Client: The surface in question is one face of a cupin domain-containing protein from Actinomycetota: neighbouring strands, the loops at their ends and a short helical stretch, with many greasy side chains and a few acidic ones. The binder is a small helical protein of 81 residues.
Target sequence: MRPTATLIHFLLPAGDASGWHKVASDEIWIAQQGVVVLELGGSGEEPEAETQHTVGLDVEVGHETQVLVPAGTWQRTVPREEDALVSCVVSPGFDFADFTLLD
Starting binder sequence: NRFERVFNNFLGAFEIDPSVRVDLDLMRRIYRIFRDVFEELLGREPTAEEVERAIEEAKRRVREELGVDAEPPEAIREAAR

Backbone model:
């Protein structure tokens, strides 16, 4: 039975990045410390970089404190020079059967 | 290899007891422990048993050193299957 939602804390170390992936649940990225640049790649068979979101706490310069990634939307991060911490909420709760990682 | 690609995509992600105050310092320490435990498995295709043992050892060290339970994403277990 899937939980209603899954909450993770996600450290993105300086220089590292997640590759293109998607899940069949909605996902919310929530800024905690530092800055993550999140790219969304649409909902097709392969990602096509469409938008970027800067997840962070400095709203005066355009950071978004939260970003919704709708179910089935390709997402990845852009590597940065500083560590960052976000929380991610996935609803319905995460299930690996719904996860796709692009080669 | 497939395990390494999934591992690298999720290495910094953890479910943590909601009563714990989480910050960047704590997450760095958890990350280091998991990375150290998994070091010998990266670069080859580990068995599901090897991955499960590594997860349990890393969680044991995190509890011993930091006093918290940190669960890595299901994807890491599933990547070895």
């Amino acid at each position: 039975m899937r939980p209603t939602a899954t909450l993770i804390h996600f450290l993105l170390p300086a220089g590292d990045a997640s590759g293109w992936h998607k899940v069949a649940s909605d996902e919310i990225w929530i800024a905690q410390q530092g800055v993550v640049v999140l790219e969304l790649g649409g909902s097709g068979e392969e990602p096509e970089a469409e938008t970027q979101h800067t997840v962070g706490l400095d709203v005066e310069v355009g950071h978004e404190t939260q970003v919704l990634v709708p179910a089935g939307t390709w997402q990845r991060t852009v590597p940065r020079e500083e560590d960052a911490l976000v929380s991610c909420v996935v609803s319905p709760g995460f299930d690996f059967a719904d996860f796709t990682l692009l080669d | 290899n497939r395990f390494e690609r999934v591992f690298n995509n999720f290495l910094g992600a953890f479910e943590i007891d909601p009563s714990v105050r989480v910050d960047l310092d704590l997450m760095r320490r958890i990350y280091r422990i998991f990375r150290d435990v998994f070091e010998e498995l990266l670069g080859r295709e580990p068995t599901a048993e090897e991955v499960e043992r590594a997860i349990e050892e890393a969680k044991r060290r995190v509890r011993e050193e930091l006093g918290v339970d940190a669960e890595p994403p299901e994807a890491i277990r599933e990547a070895a299957r």
Which residues matter on each side?

Consultant: On the target, L7 to L11 form a strand through the middle, with H21, Q33, L85, F99 and L101 on strands around it. F96 is helical, and D16, S18, G19, D83, F94 and D103 lie in loops. On the binder, helix 1 brings R5, N9 and F10; a loop and short strand bring G12 to I16; V22 precedes helix 2, which carries L24, M27, R28 and Y31; and helix 4 adds E74, A75 and E78. The structures and the outcomes are all computed, and no binding has been measured.

Client: Round one starts on helix 1, with N9V. N9 uses its side chain to hydrogen-bond the backbone of the target's G19. What does valine do?

Consultant: Predicted binding is unchanged, so the starting design remains the working design. V9 loses the hydrogen bond but packs against the target's H21 and F99. Probably the new nonpolar contact makes up for the lost polar one.

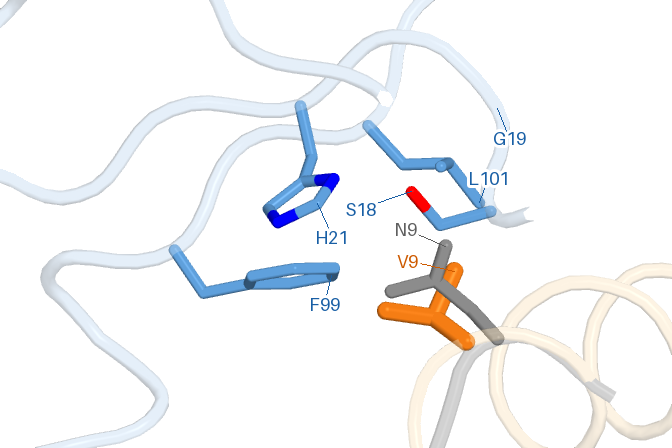
N9V in close-up, with the old side chain gray, the new one orange and the target's S18, G19, H21, F99 and L101 blue. Throughout, dashed lines are the polar contacts of just the one model drawn; some don't hold up in repeat predictions, and the text doesn't count them.

Client: Next is E78D on helix 4, where E78 lies against the target's F96. The charge stays and the side chain gets shorter.

Consultant: By the model, it is about as likely to bind as before, and the working design stays put. D78 still rests on F96. The binder's E74 no longer sits close to the target's D95, a pairing of like charges, but that brings no visible gain. The shorter acid seems to do the same job.

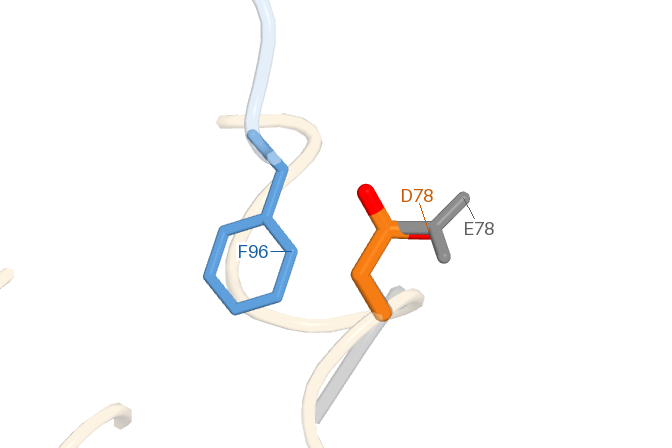
E78D beside the target's F96.

Client: Then E15R, on the binder's short strand. E15 packs on the target's T6, and this change reverses its charge.

Consultant: The result is level with the working design, which is kept. R15 gives up T6 and only grazes the target's L7 and I8. With such light contact either way, the charge at this position probably counts for little.

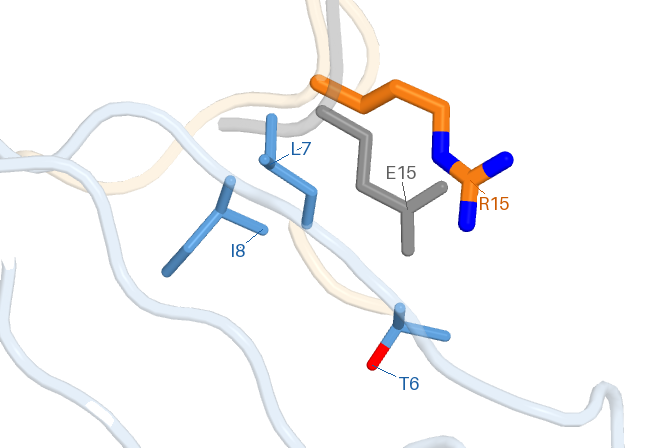
E15R near the target's T6, L7 and I8.

Client: Round four is G12W, in the loop after helix 1. G12 has no side chain, and its backbone pairs with the backbone of the target's L11.

Consultant: This is a poorer predicted binder, so glycine stays. W12 keeps the backbone pairing and even packs on the target's F10, L11, P13 and D16. However, the binder's Y31 loses its contact with P13. The likely reason is size: the large ring may crowd its surroundings.

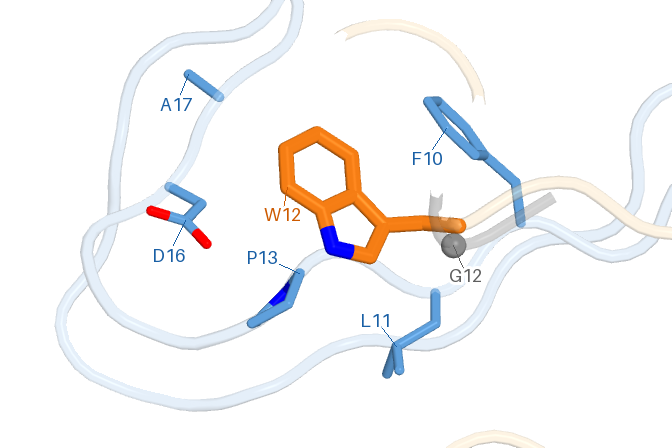
G12W against the target's F10, L11, P13, D16 and A17.

Client: Back to helix 4 for E78N, which removes the charge facing the target's F96.

Consultant: Predicted binding does not shift, and the working design carries on as it is. N78 keeps the contact with F96. Together with E78D, this suggests that neither the charge nor the exact length matters much here.

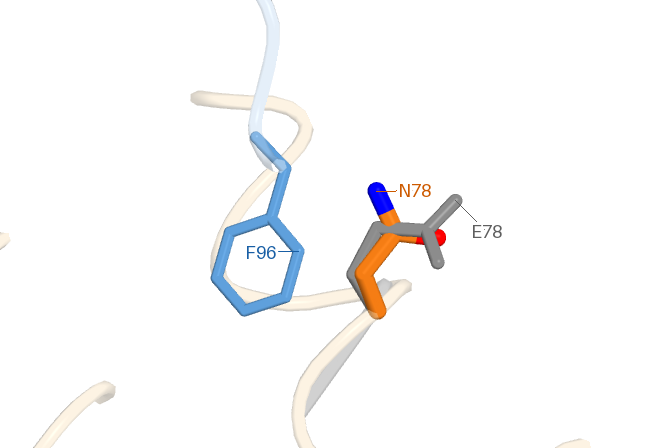
E78N beside the target's F96.

Client: L24V comes next, at helix 2. L24 packs on the target's D83 and L85, and its backbone hydrogen-bonds Q33. Valine is smaller but just as nonpolar.

Consultant: The model sees no real difference, and L24 is retained. V24 keeps the backbone hydrogen bond and the contact with L85, while contact with Q33 replaces contact with D83. Keeping a nonpolar side chain against L85 may be enough.

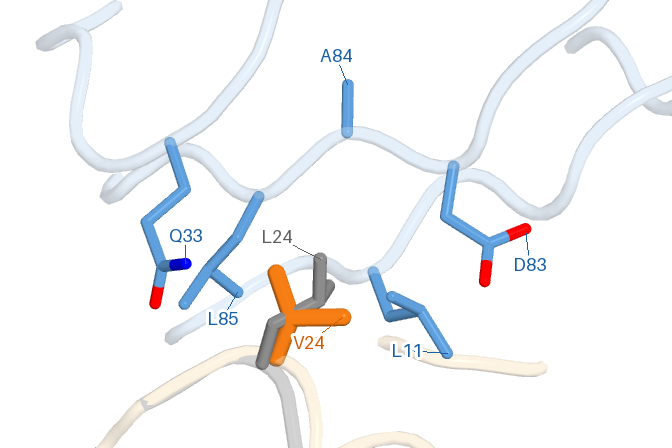
L24V among the target's L11, Q33, D83, A84 and L85.

Client: Round seven is V22D, in the loop before helix 2. V22 packs on the target's H9, and aspartate could add a polar contact.

Consultant: It is a far poorer predicted binder, and the change is dropped. D22 does gain a hydrogen bond to H9 and still packs on it, so the local contacts alone don't account for the drop. A plausible reason is the cost of placing a negative charge where a nonpolar side chain had been.

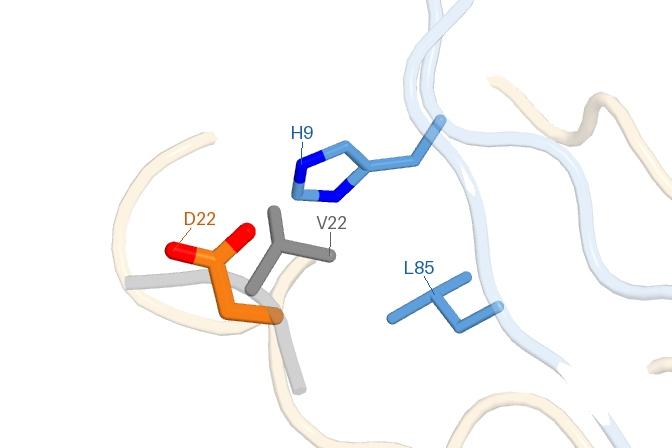
V22D near the target's H9 and L85.

Client: F7Y is on helix 1, but F7 has no steady contact with the target. Tyrosine keeps the ring and adds a hydroxyl.

Consultant: It is a better predicted binder, and F7Y is carried forward into the working design. Y7 has no steady contact with the target either, and the only listed difference is that E15 loses T6. The contacts do not explain the gain.

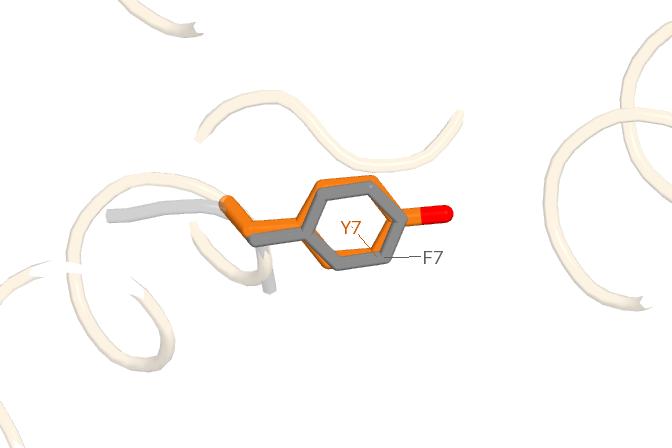
F7Y, with no target residue close enough to be drawn.

Client: So every change from here is made on the design with Y7. The ninth is L11I, in the loop beside G12, where the binder's L11 brushes the target's F10, L11 and D16.

Consultant: Predicted binding holds level, and the working design keeps its leucine. I11 has no steady contact with the target, and the binder's A75 loses its contact with the target's F94. Since the original contact is so light, there is probably little to lose in swapping one nonpolar side chain for another.

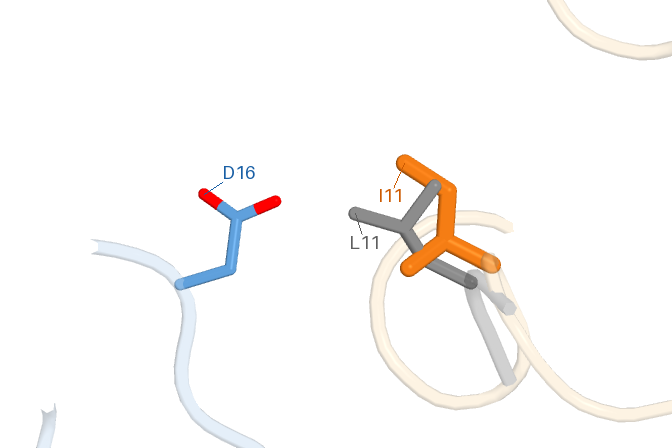
L11I near the target's D16.

Client: M27K is on helix 2. M27 sits against the target's H9, L11 and L85, and lysine is also long but carries a positive charge.

Consultant: By the model it is much less likely to bind, so M27 stays. K27 still touches H9 and L11 but loses L85. Elsewhere, F14 loses its backbone pairing with H9, and I16 and V22 lose their packing on that same residue. N9 and V6 pick up some contacts, without rescuing the design. A charge among nonpolar neighbours is the likely problem.

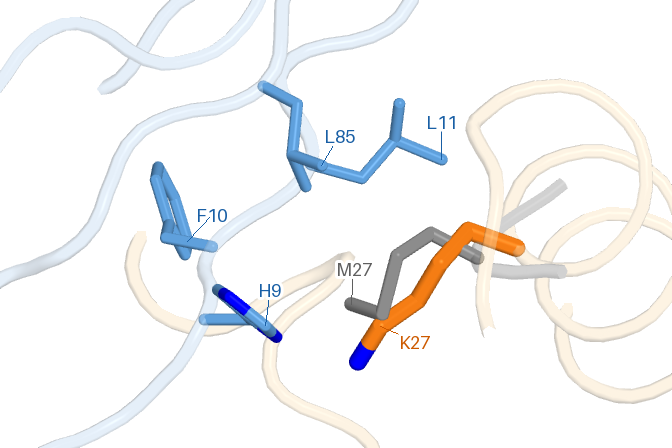
M27K against the target's H9, F10, L11 and L85.

Client: N9 comes up again, this time as N9S. In the working design, N9 hydrogen-bonds the backbone of the target's G19 and packs on H21 and L101. Serine is polar but shorter.

Consultant: Predicted binding is reduced, and asparagine is kept. S9 loses the hydrogen bond and only skims the target's F10, S18 and L101. It is probably too small to replace what N9 provides, whereas valine, in the earlier background, at least offered nonpolar packing.

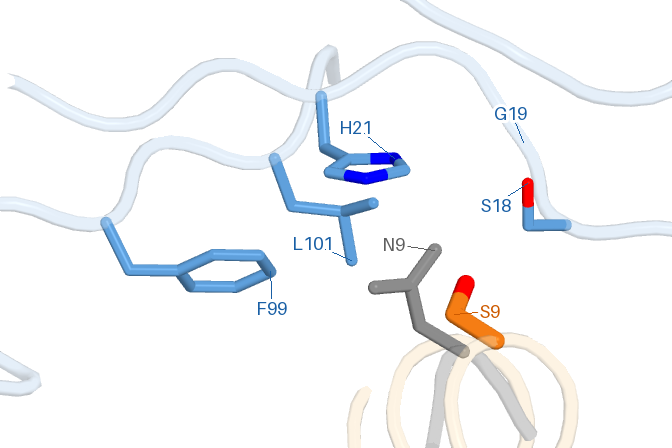
N9S near the target's S18, G19, H21, F99 and L101.

Client: A13S is on the short strand, where A13 packs on the target's F10. The two side chains are close in size, but serine adds a hydroxyl.

Consultant: That makes a poorer predicted binder, and A13 remains. S13 has only slight contact with the target's I8, H9 and F10. A polar group facing an aromatic ring, with no hydrogen bond gained, is a reasonable explanation.

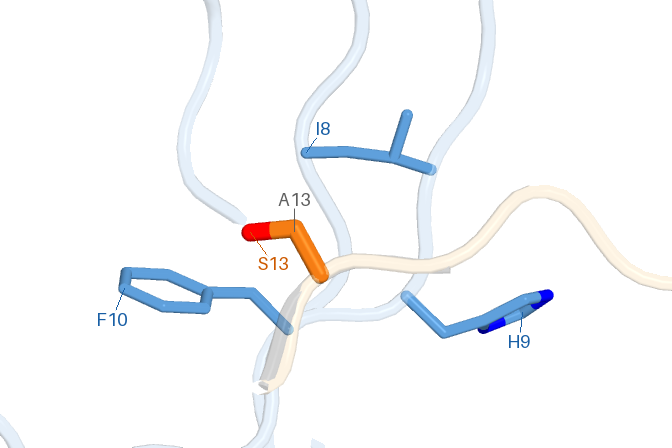
A13S beside the target's I8, H9 and F10.

Client: What about R5M, near the start of helix 1? In the working design, R5's side chain hydrogen-bonds the backbone of the target's D103.

Consultant: The prediction comes out even, and R5 is left in place. M5 loses that hydrogen bond but packs on the target's L101. Nonpolar contact may offset the polar loss, much as with N9V.

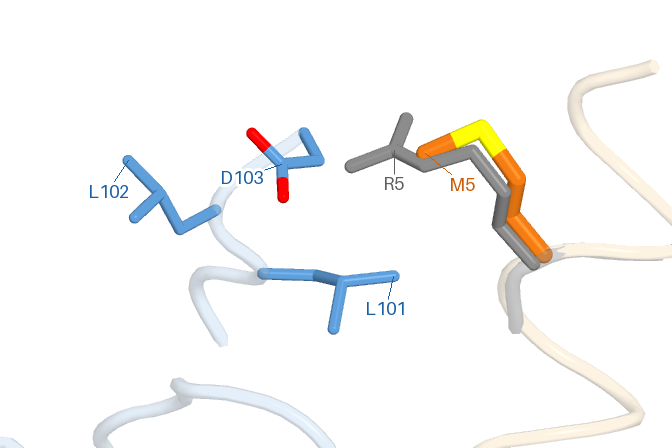
R5M near the target's L101, L102 and D103.

Client: F10M is further along the same helix. F10 packs on two aromatic residues of the target, F94 and F99, and methionine is nonpolar without a ring.

Consultant: It is neither more nor less likely to bind, by the model, and F10 stays. M10 keeps F99 but loses F94, while N9 gains contact with S18. A large nonpolar side chain seems to be enough here, ring or no ring.

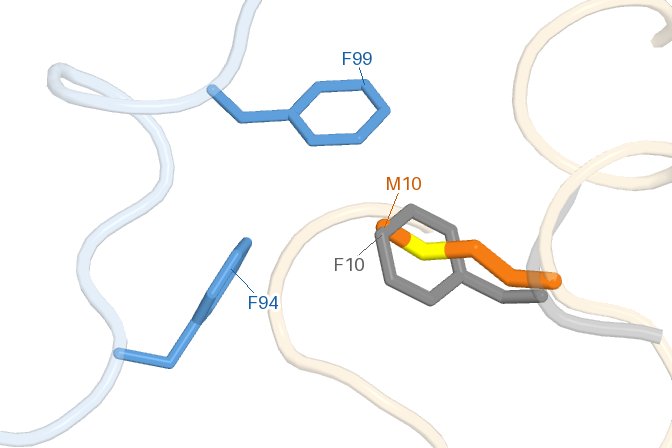
F10M against the target's F94 and F99.

Client: G12 returns as G12Y, another big ring, but one with a hydroxyl that might find a partner.

Consultant: This, too, is less likely to bind, by the model, and glycine holds its place. Y12 keeps the backbone pairing, packs on the target's F10, L11, P13 and D16, and hydrogen-bonds D16. Meanwhile Y31 loses P13, and F10 and A75 both lose F94. As with tryptophan, bulk at this position may disturb the contacts around it.

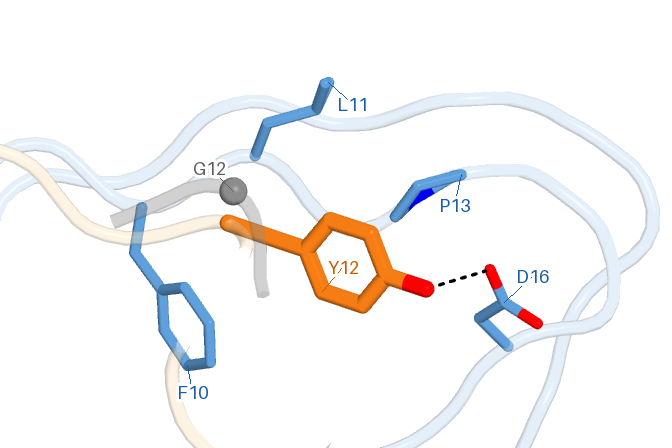
G12Y against the target's F10, L11, P13 and D16.

Client: E15L puts a nonpolar side chain on the strand, where E15 now only brushes the target's T6, L7 and I8.

Consultant: Predicted binding stays where it was, and so does E15. L15 packs on I8, and the binder's R2 gains contact with F96. Those extra contacts suit nonpolar chemistry, yet they earn no predicted advantage.

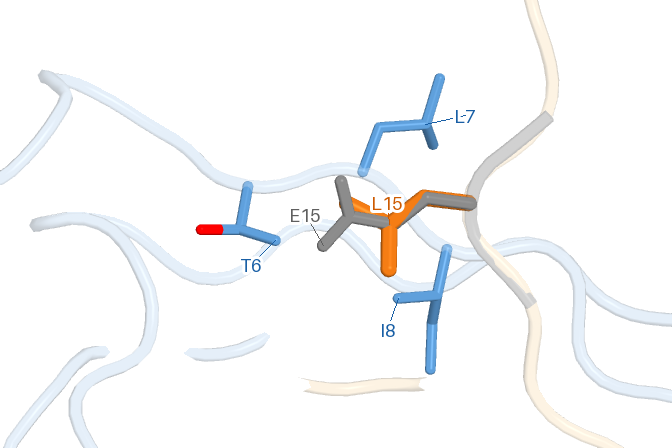
E15L near the target's T6, L7 and I8.

Client: E15R was tried before F7Y came in. How does it do in the present working design?

Consultant: Once more there is no meaningful change, and the working design stands. R15 grazes L7 and I8, and A75 loses F94. The position appears tolerant in both backgrounds, probably because its side chain touches the target so lightly.

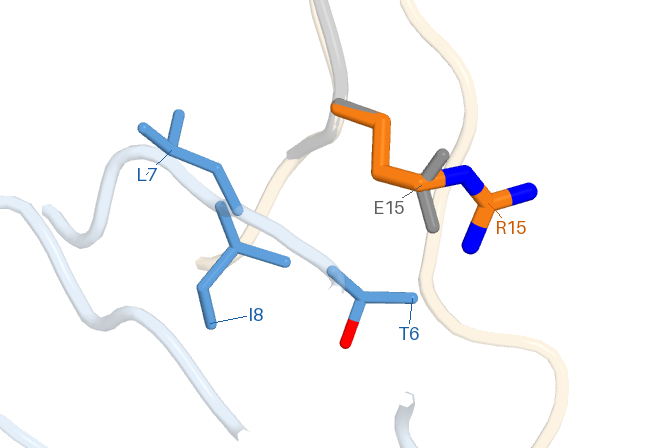
E15R in the design with Y7, near the target's T6, L7 and I8.

Client: Then P73H, in the loop just before helix 4. P73 has no steady contact with the target.

Consultant: It is a better predicted binder, and P73H joins F7Y in the working design. H73 packs on the target's I8 and F94, and the neighbouring E74 also packs on F94. An aromatic side chain meeting nonpolar residues, where there was no contact before, is the likely reason.

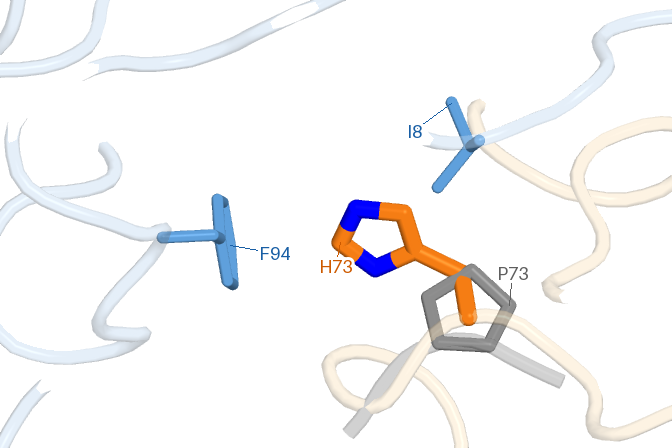
P73H packing near the target's I8 and F94.

Client: That is the last round, so which design is best overall?

Consultant: The one carrying both F7Y and P73H. It is a far better predicted binder than the starting design, and the model is confident in its interface.
Final binder sequence: NRFERVYNNFLGAFEIDPSVRVDLDLMRRIYRIFRDVFEELLGREPTAEEVERAIEEAKRRVREELGVDAEPHEAIREAAR

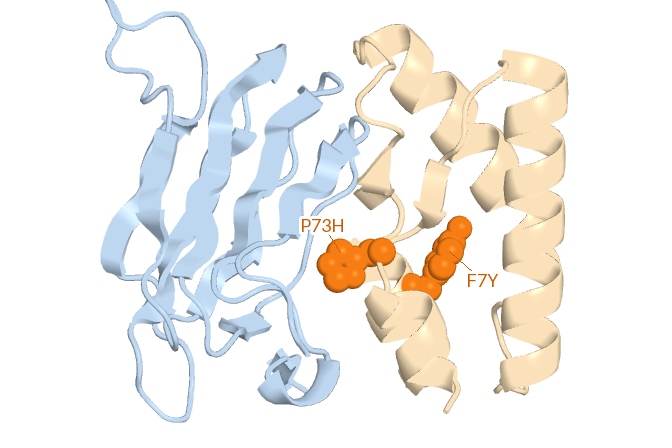
The whole final complex, with the target pale blue, the binder pale orange and the side chains that differ from the start as orange spheres.

Client: What does this target want from a binder, then?

Consultant: The predictions favor a nonpolar centre. M27 covers the target's H9, L11 and L85, and V22 covers H9; an acid at 22 or a lysine at 27 costs a great deal, so charge is best avoided at both. L24 can shrink to valine. Position 10 accepts phenylalanine or methionine against F99.

Around that centre, small residues have their place. G12 pairs through its backbone with the target's L11, and both large aromatic replacements do worse despite touching more of the target. A13 suits F10 better than serine does.

At the edge, position 9 needs either asparagine's hydrogen bond to G19 or valine's packing; serine supplies neither. R5 can reach D103, but methionine on L101 is predicted to do as well. Positions 11, 15 and 78 tolerate the changes tried, so they are unlikely places for large gains. R28, which forms a salt bridge with D83, looks well matched by charge, but no round tests it.

The clearest opening is position 73, where histidine reaches I8 and F94. Tyrosine at 7 is also favored, for reasons the contacts don't show. The broader lesson is that an added contact or hydrogen bond is not enough: V22D and G12Y each gain one and still fall behind. All of this is advice from predictions, and whether any of these designs really binds is unknown.